This design starts from a nanobody, a single small antibody domain, posed against a TerB family tellurite resistance protein from Bacillota. The structures and the verdicts here are all computed; nobody has measured binding, so "better" and "worse" mean predicted to be so. Residues are numbered sequentially along each chain shown.

Target sequence: MKQVQKIAYVKALMYIAAADENVDETERQQFTQLGDLYGLTDSEISQVADSVIKKEESLESILGNITDRSTQLLLMYDLMAICYVDNNYSLAEKNNMRTITRIMGIEEAKLIEMESVMEESVTLHKKINSILEKQGDAQNENW

Starting nanobody: DVQLVESGGGLVQPGGSLRLSCAASESDIEFFVMAWYRQGPGEQRELVAVIAGGGEAVYADSVKGRFTISRDNAKNMVYLLMSNLRPEDTAVYYCNRLFGKPWGQGTQVTVSS

Folding the sequences together gives this model.
């Protein structure tokens, strides 16, 4: 990816990760570290993290730097995967994904296809755990 | 809820190699953006490598050219192949979804002569 595309990609990931909630210090540190991994300079990292949290740049501007369909589809896939944190895909996150899809000019049918695949995978995993009699409550046993 | 178990750590001499494994209980881990993190003694946990849903990987500058993140979709596994290890790579290594919680127990890597 070109540097401009890397910046846009990282901004989009952070934007979705911050969409529903307050960004705590741990999440802000992860944003900084993610920017570093994608080869952003210290100045770019600081600006990107603050810009996303403060919503200083529009989604149209962020996504306008990602123009090829294969990169756009991969971004949609990665953003949706982040949205399925703890099997929770909120209405706000769904609306954000639809907006992103529309901005990039990707057909809504493709987004629906990706959502269906993600939901089927989660459902299949739950069925397999039930067959194997695994404790799906292992995390809940801490309470 | 994704349960992740890290393994493959150990004691190794400088210049050596290790392969860390991350096993998940959910069959859909291959759809997530997965990451390896590490936490050295007295340090904050840091992001080391990310593997995106399309298989693209990015790395911290400190490990580029030495570490390789990969996944095996059939086994629902994520790996970190570490080569040319240095004492500063000594840490507990954790696997997680990017921005994910909670953390597993991790696997200790110690690089010492």
């Amino acid at each position: 990816m070109k540097q401009v595309q890397k910046i846009a990609y990282v901004k989009a990931l952070m934007y979705i990760a911050a969409a529903d909630e307050n960004v705590d210090e741990t999440e802000r540190q992860q944003f900084t570290q993610l920017g570093d991994l994608y080869g952003l300079t210290d100045s770019e990292i600081s600006q990107v993290a603050d810009s996303v949290i403060k919503k200083e740049e529009s989604l149209e501007s962020i996504l306008g730097n990602i123009t090829d369909r294969s990169t756009q589809l991969l971004l949609m896939y990665d953003l949706m995967a982040i949205c399925y944190v703890d099997n929770n895909y909120s209405l706000a996150e769904k609306n954000n994904m639809r907006t992103i899809t529309r901005i990039m000019g990707i057909e809504e049918a493709k987004l629906i296809e990706m959502e269906s695949v993600m939901e089927e995978s989660v459902t299949l995993h739950k069925k397999i755990n039930s067959i194997l009699e695994k404790q799906g409550d292992a995390q809940n046993e801490n309470w | 809820d994704v349960q992740l178990v890290e393994s493959g750590g150990g004691l190794v001499q400088p210049g050596g190699s290790l392969r860390l494994s991350c096993a998940a209980s959910e069959s859909d881990i291959e759809f997530f953006v997965m990451a390896w993190y590490r936490q050295g003694p007295g340090e904050q946990r840091e992001l080391v490598a990310v593997i995106a849903g399309g298989g693209e990987a990015v790395y911290a500058d400190s490990v580029k050219g030495r570490f390789t993140i990969s996944r095996d979709n059939a086994k629902n596994m994520v790996y970190l192949l570490m080569s040319n290890l240095r004492p500063e790579d000594t840490a507990v290594y954790y696997c997680n979804r990017l921005f994910g919680k909670p953390w597993g127990q991790g696997t200790q890597v110690t690089v010492s002569s």

The target surface is mostly helical, with greasy patches edged by polar and acidic residues. In the starting pose, the binder's third loop places Phe99 against target Ala17, Gln30, Phe31 and Ile82, with Leu98 on Leu34 and Arg97 hydrogen-bonding to the backbone of Tyr84. The second loop lays Val50 and Val58 over Leu37 and Tyr38. The first loop reaches Tyr77, Met118 and Ser121 through Phe31, while the backbones of Ser25, Glu26 and Ser27 hydrogen-bond to His125. Framework residue Leu47 covers Gln33, Leu34 and Leu37.

The first mutant combines p.Ser27Asn, p.Val58Leu and p.Phe99Met. With these in place, the target is predicted to be engaged far worse than by the running best, which is still the starting design. The model no longer settles on a trustworthy pose, so the new contacts can't be read. In the old pose, Ser27 holds His125 through its backbone, Val58 covers Leu37 and Tyr38, and Phe99 fills the greasy patch around Phe31. Methionine is greasy too but has no aromatic ring, which may matter there. The starting design stays.

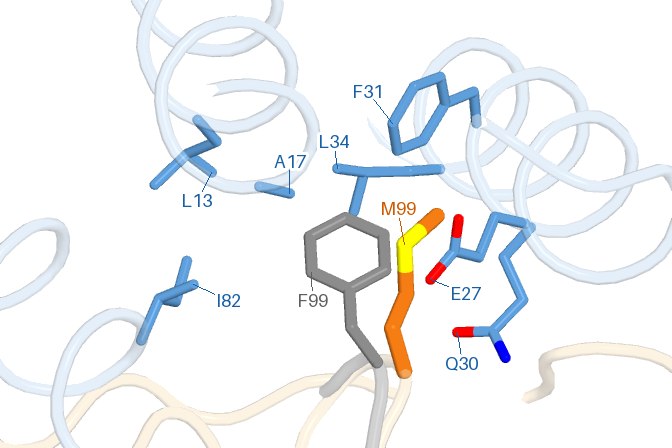
Close-up of p.Phe99Met laid onto the earlier design's pose, with the old side chain gray, the new one orange and target residues including Ala17, Gln30, Phe31 and Ile82 blue. In every panel, a dashed line is a polar contact in that particular model; the text counts only contacts that most of the models share.

Next come p.Phe32Leu, p.Gly53Lys and p.Leu98Phe. After this trio, the predicted affinity for the target is much lower. Before the change, Phe32 sits on target Ala81, Leu98 sits on Leu34, and the backbone of Gly53 hydrogen-bonds to Asp78. Again no reliable pose comes back. One plausible inference is size: Lys53 and Phe98 are both far bulkier than what they replace. The mutant is dropped.

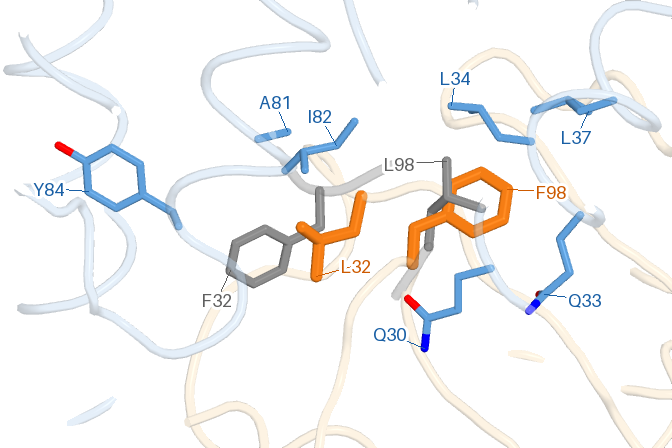
Close-up of p.Leu98Phe and p.Phe32Leu, with target residues including Leu34, Ala81 and Ile82.

The third mutant carries p.Glu26Tyr, p.Val50Trp and p.Arg97Met, and its predicted effect on binding is strongly unfavorable. Glu26 had offered a backbone hydrogen bond to His125, Val50 had rested on Leu37, and Arg97 had used its side chain to bond to the backbone of Tyr84. Methionine can't make that last bond, a likely part of the loss, though the placement is too uncertain to show it. The starting design remains the running best.

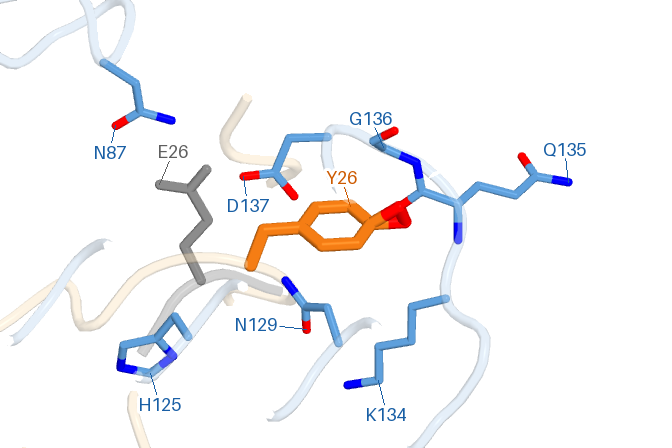
Close-up of p.Glu26Tyr, with target residues including Asn87, His125 and Asn129.

Then p.Phe31Met, p.Phe32Tyr and p.Phe99Tyr go in together. The modeled complex suggests that this set, versus the running best, greatly loosens binding to the target. All three phenylalanines had greasy partners: Phe31 on Tyr77, Val117 and Met118, Phe32 on Ala81, and Phe99 on Ala17, Phe31 and Ile82. Tyrosine keeps the ring but adds a polar hydroxyl, which may be costly in such surroundings. No dependable pose emerges to test that, and nothing is carried forward.

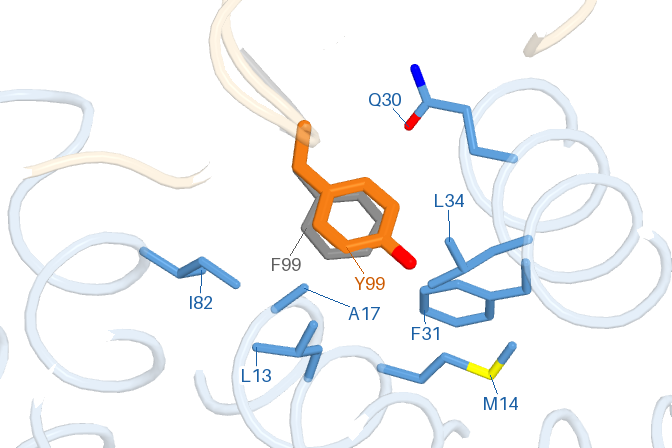
Close-up of p.Phe99Tyr, with target residues including Ala17, Gln30, Phe31 and Ile82.

The next mutant has p.Ser27Arg, p.Val33Thr and p.Tyr59Leu. According to the prediction, it binds the target worse than the running best. Val33 had rested on Asp78 and Ser27 had bonded to His125 through its backbone, while Tyr59 only grazed Leu37. The new pose is too uncertain to interpret, so the contacts don't say which substitution hurts. The starting design is kept.

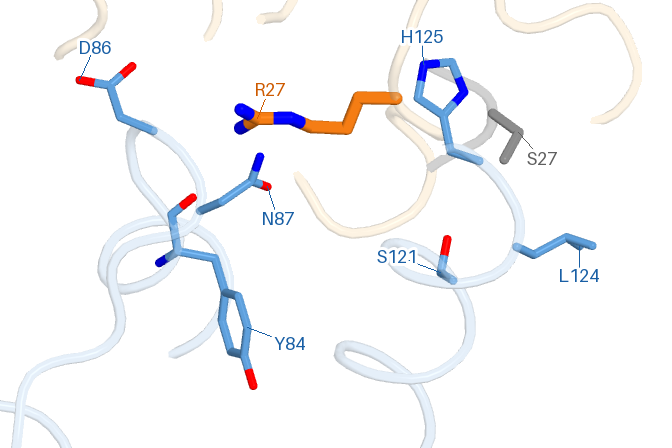
Close-up of p.Ser27Arg laid onto the earlier design's pose, with target residues including Asp86, Ser121 and His125.

Now p.Asp28Pro, p.Phe31Ile and p.Ala52Arg are tried. With them in place, the target is predicted to be engaged better than by the running best. Ala52 had merely brushed Tyr9 and Asp78; Arg52 forms a salt bridge with Asp78, hydrogen-bonds to Tyr38 and lies along Tyr9 and Leu74. Pro28 keeps Ser121 and adds Val122 and His125, while Ile31 trades Tyr77 for Tyr84 and holds on to Met118. The binder also shifts, giving up Glu26's backbone bond to His125. Opposite charges meeting at Asp78 probably help, but the three changes aren't separated. This mutant becomes the running best.

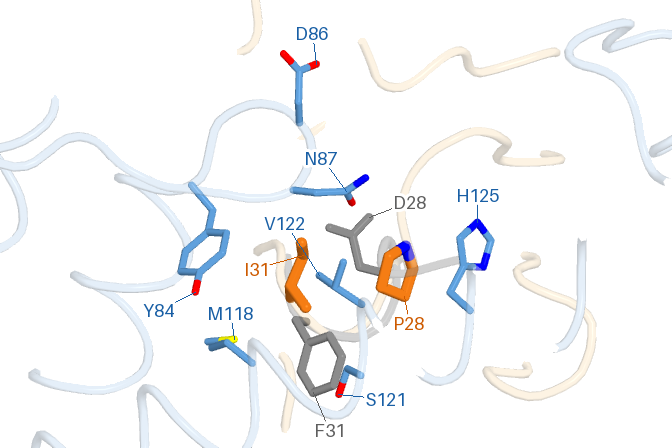
Close-up of p.Phe31Ile and p.Asp28Pro, with the old binder laid onto the new pose and target residues including Tyr84, Met118, Ser121 and His125.

On that background come p.Phe32Gln, p.Arg97Phe and p.Phe99Leu. After them, the predicted affinity for the target is lower. Phe32, now lying on Tyr84 and Asp86, becomes a glutamine whose side chain bonds to the backbone of Tyr84. Phe97 gains a firmer hold on Val85. Leu99, though, keeps only Gln30 and Leu34, letting go of Ala17, Phe31 and Ile82. Leucine is probably too small to span what phenylalanine covers. The running best stays put.

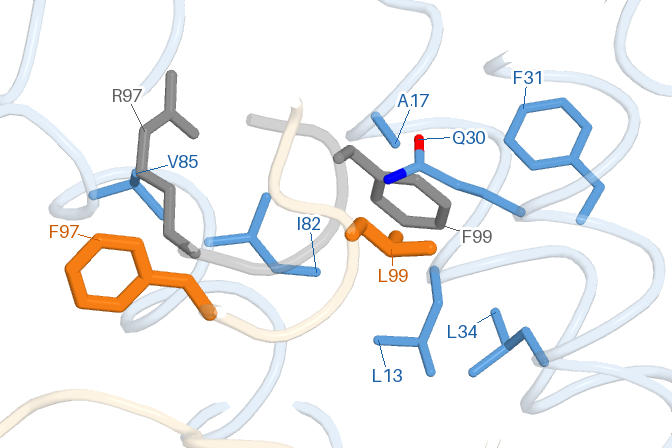
Close-up of p.Phe99Leu and p.Arg97Phe, with target residues including Ala17, Phe31, Ile82 and Val85.

A pair follows, p.Glu56Ile and p.Phe99Thr, and its predicted effect on binding is strongly unfavorable. Ile56 makes a new greasy contact with Leu74, which Glu56 had scarcely reached. Thr99 retains Ala17 but loses Gln30, Phe31, Leu34 and Ile82. A small, partly polar side chain seems a poor filler for that patch, and the gain at Leu74 doesn't make up for whatever is lost. The pair is set aside.

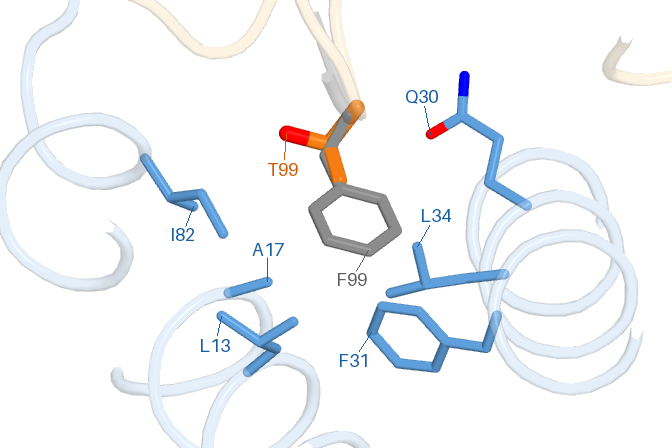
Close-up of p.Phe99Thr, with target residues including Ala17, Gln30, Phe31 and Ile82.

The next trio is p.Phe32Val, p.Gly53Ser and p.Tyr59Asp. The modeled complex suggests that it, versus the running best, greatly loosens binding to the target. Val32 only skims Ala81 and Tyr84, where Phe32 had lain firmly on Tyr84 and Asp86; valine's smaller size likely explains that thinner contact. Ser53 gains Tyr77, and residue 59 grazes Leu37 before and after. Arg52 also loses its hydrogen bond to Tyr38. The running best is unchanged.

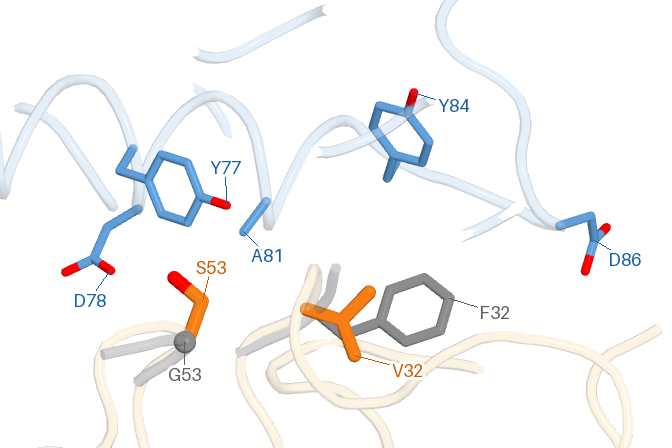
Close-up of p.Phe32Val and p.Gly53Ser, with target residues including Tyr77, Ala81 and Tyr84.

With p.Val58Gln and p.Leu98Ala, the mutant is predicted to bind the target far worse than the running best. Val58 had covered Leu37 and Tyr38, and Leu98 had lightly touched Leu34 and Ile82. Glutamine brings polarity to a greasy contact and alanine removes bulk from another, so either could contribute. The model gives no settled pose to decide between them, and neither is kept.

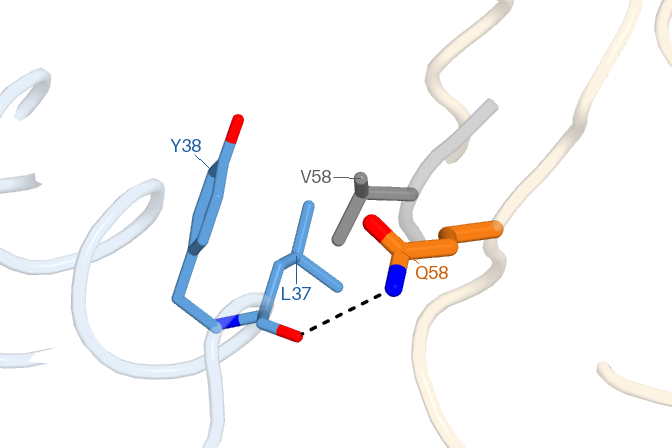
Close-up of p.Val58Gln, with target residues Leu37 and Tyr38.

Then come p.Val33Lys, p.Arg52Met and p.Phe99Thr. With these in place, the target is predicted to be engaged far worse than by the running best. Arg52 had been paired with Asp78, and methionine, having no charge, can't form that salt bridge. Phe99 had filled its greasy patch, and Val33 had lightly touched Asp78, Ala81 and Ile82. The resulting pose is unreliable and the substitutions are tangled together, so the blame can't be divided. The running best holds.

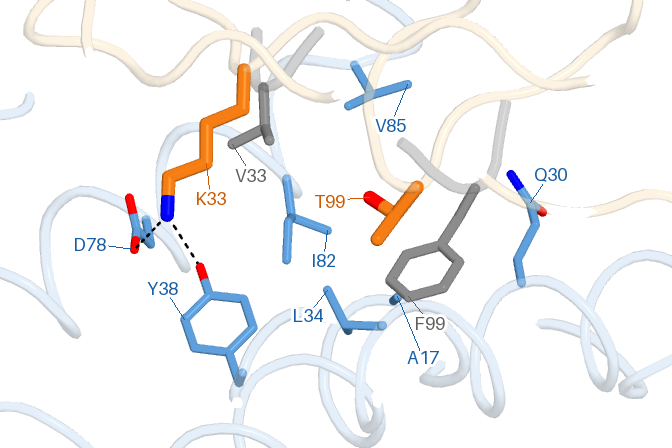
Close-up of p.Phe99Thr and p.Val33Lys, with target residues including Ala17, Gln30, Asp78 and Ile82.

The next mutant pairs p.Glu30Phe with p.Gly54Ser. After these changes, the predicted affinity for the target is higher. Phe30 rests on Ser121 just as Glu30 did, and Ser54 touches Leu74 where Gly54 had no steady partner. Elsewhere, the backbone of Ser25 now bonds to His125 and Asn129, and Arg97's side chain to the backbone of Val85, while Arg52 drops its bond to Tyr38. The added contacts fit the gain, but they don't show which substitution earns it. Both are carried forward.

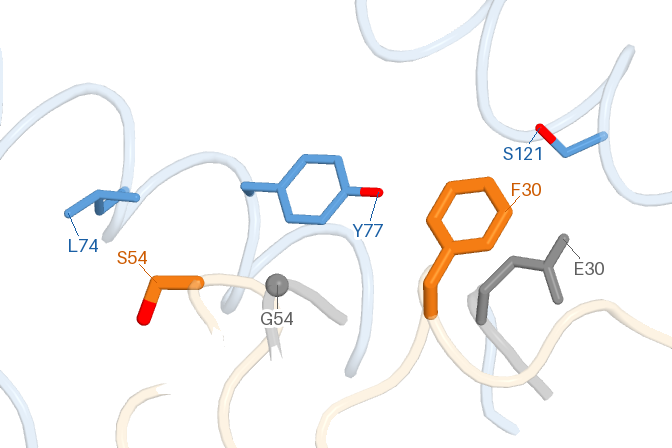
Close-up of p.Glu30Phe and p.Gly54Ser, with target residues Leu74, Tyr77 and Ser121.

Now p.Arg97Ile and p.Phe99Glu are introduced, with a predicted effect on binding that is strongly unfavorable. Arg97 had held Val85 by both packing and its backbone bond, and Phe99 had covered Leu13, Ala17, Gln30, Phe31 and Ile82. Glutamate would bring a negative charge to that largely greasy patch, a likely penalty. The new pose can't be trusted in detail, and the pair is discarded.

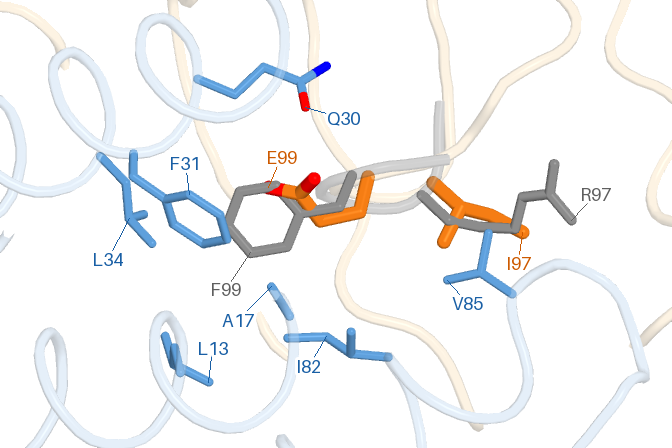
Close-up of p.Phe99Glu and p.Arg97Ile, with target residues including Leu13, Phe31, Ile82 and Val85.

Another trio follows: p.Phe32Tyr, p.Ser54Tyr and p.Phe99Ile. The modeled complex suggests that these, versus the running best, greatly loosen binding to the target. Tyr32 stays on Tyr84, and Tyr54 moves from Leu74 to Tyr77. Ile99 keeps Gln30 and Phe31 but loses Leu13, Ala17 and Ile82, probably because it is smaller and lacks the ring. Arg52 regains Tyr38 but leaves Tyr9, and Arg97 loses its bond to Val85. The running best stays.

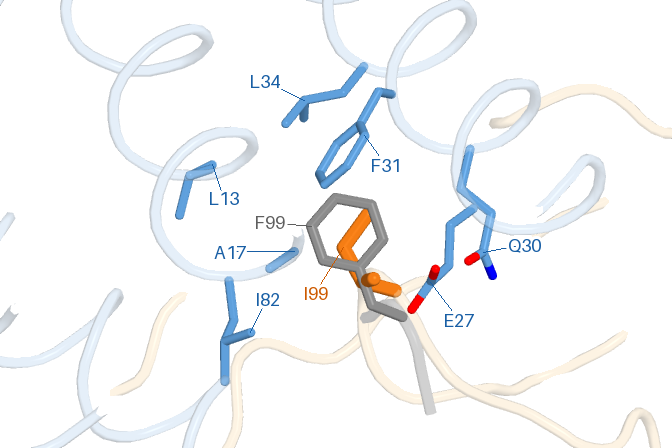
Close-up of p.Phe99Ile, with target residues including Leu13, Ala17, Phe31 and Ile82.

The last mutant brings p.Val33Ile, p.Gly53Ala and p.Val58Ala. According to the prediction, it binds the target better than the running best. Ile33 keeps Asp78 and reaches Leu13 and Ile82, as its extra bulk would allow. Ala53 gives up a backbone bond to Asp78 but rests on Tyr77, and Ala58 still covers Leu37 and Tyr38 despite being smaller. The framework's Arg45 loses a backbone bond to Gln33, while Ser27 regains one to His125. The trio is adopted, its credit shared.

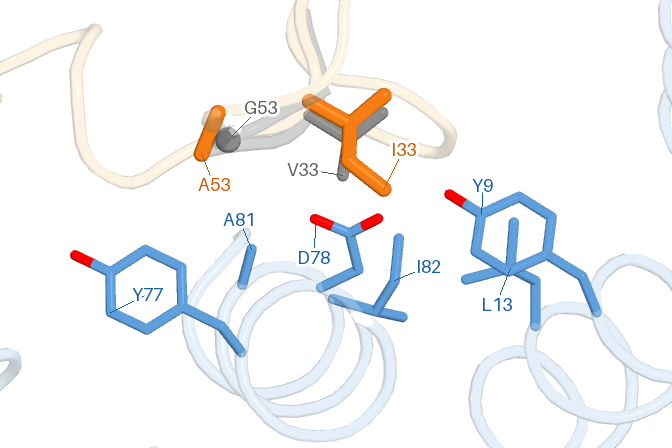
Close-up of p.Val33Ile and p.Gly53Ala, with target residues including Leu13, Tyr77, Asp78 and Ile82.

That mutant is the overall best, and it is predicted to bind far better than the starting design.

Final nanobody: DVQLVESGGGLVQPGGSLRLSCAASESPIFIFIMAWYRQGPGEQRELVAVIRASGEAAYADSVKGRFTISRDNAKNMVYLLMSNLRPEDTAVYYCNRLFGKPWGQGTQVTVSS

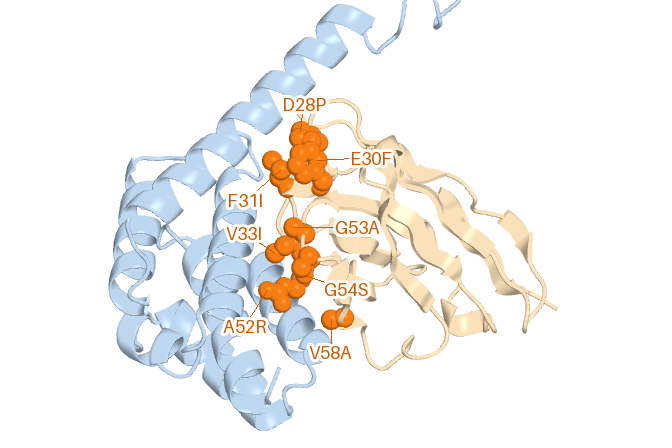
The whole final complex, target pale blue and binder pale orange, with the side chains that differ from the start shown as orange spheres.

So what does this target seem to want? Above all, the predictions favor phenylalanine at binder position 99, against Ala17, Gln30, Phe31, Leu34 and Ile82. Methionine, tyrosine, leucine, threonine, glutamate and isoleucine all appear there in losing mutants. Each came with other changes, so the case is strong but not isolated. Phe32, beside Ala81 and Tyr84, has a similar record: leucine, tyrosine, glutamine and valine never appear in a winner.

Asp78 favors a positive partner. Arg52 arrives with a gain and its replacement by methionine falls within a large loss. At position 97, arginine suits the backbone and side chain of Val85, and methionine, phenylalanine and isoleucine all come with losses.

Around these anchors, fit matters. Position 33 favors a greasy, branched side chain, with isoleucine in a winner and threonine and lysine in losers. Position 58 accepts small alanine over Leu37 and Tyr38, while leucine and glutamine fare badly in company. Position 53 does well with alanine, but lysine and serine sit in losing sets, so touching Tyr77 isn't enough by itself. Proline at 28, phenylalanine at 30, isoleucine at 31 and serine at 54 all belong to the best design, though none was tested alone.

What the predictions advise against is shrinking or charging residue 99, giving up the arginines at 52 and 97, and putting bulk at 50 or 53, where tryptophan and lysine accompany large losses. Extra negative charge near target Asp36 also looks unwise, since the binder's own Asp61 already sits close to it.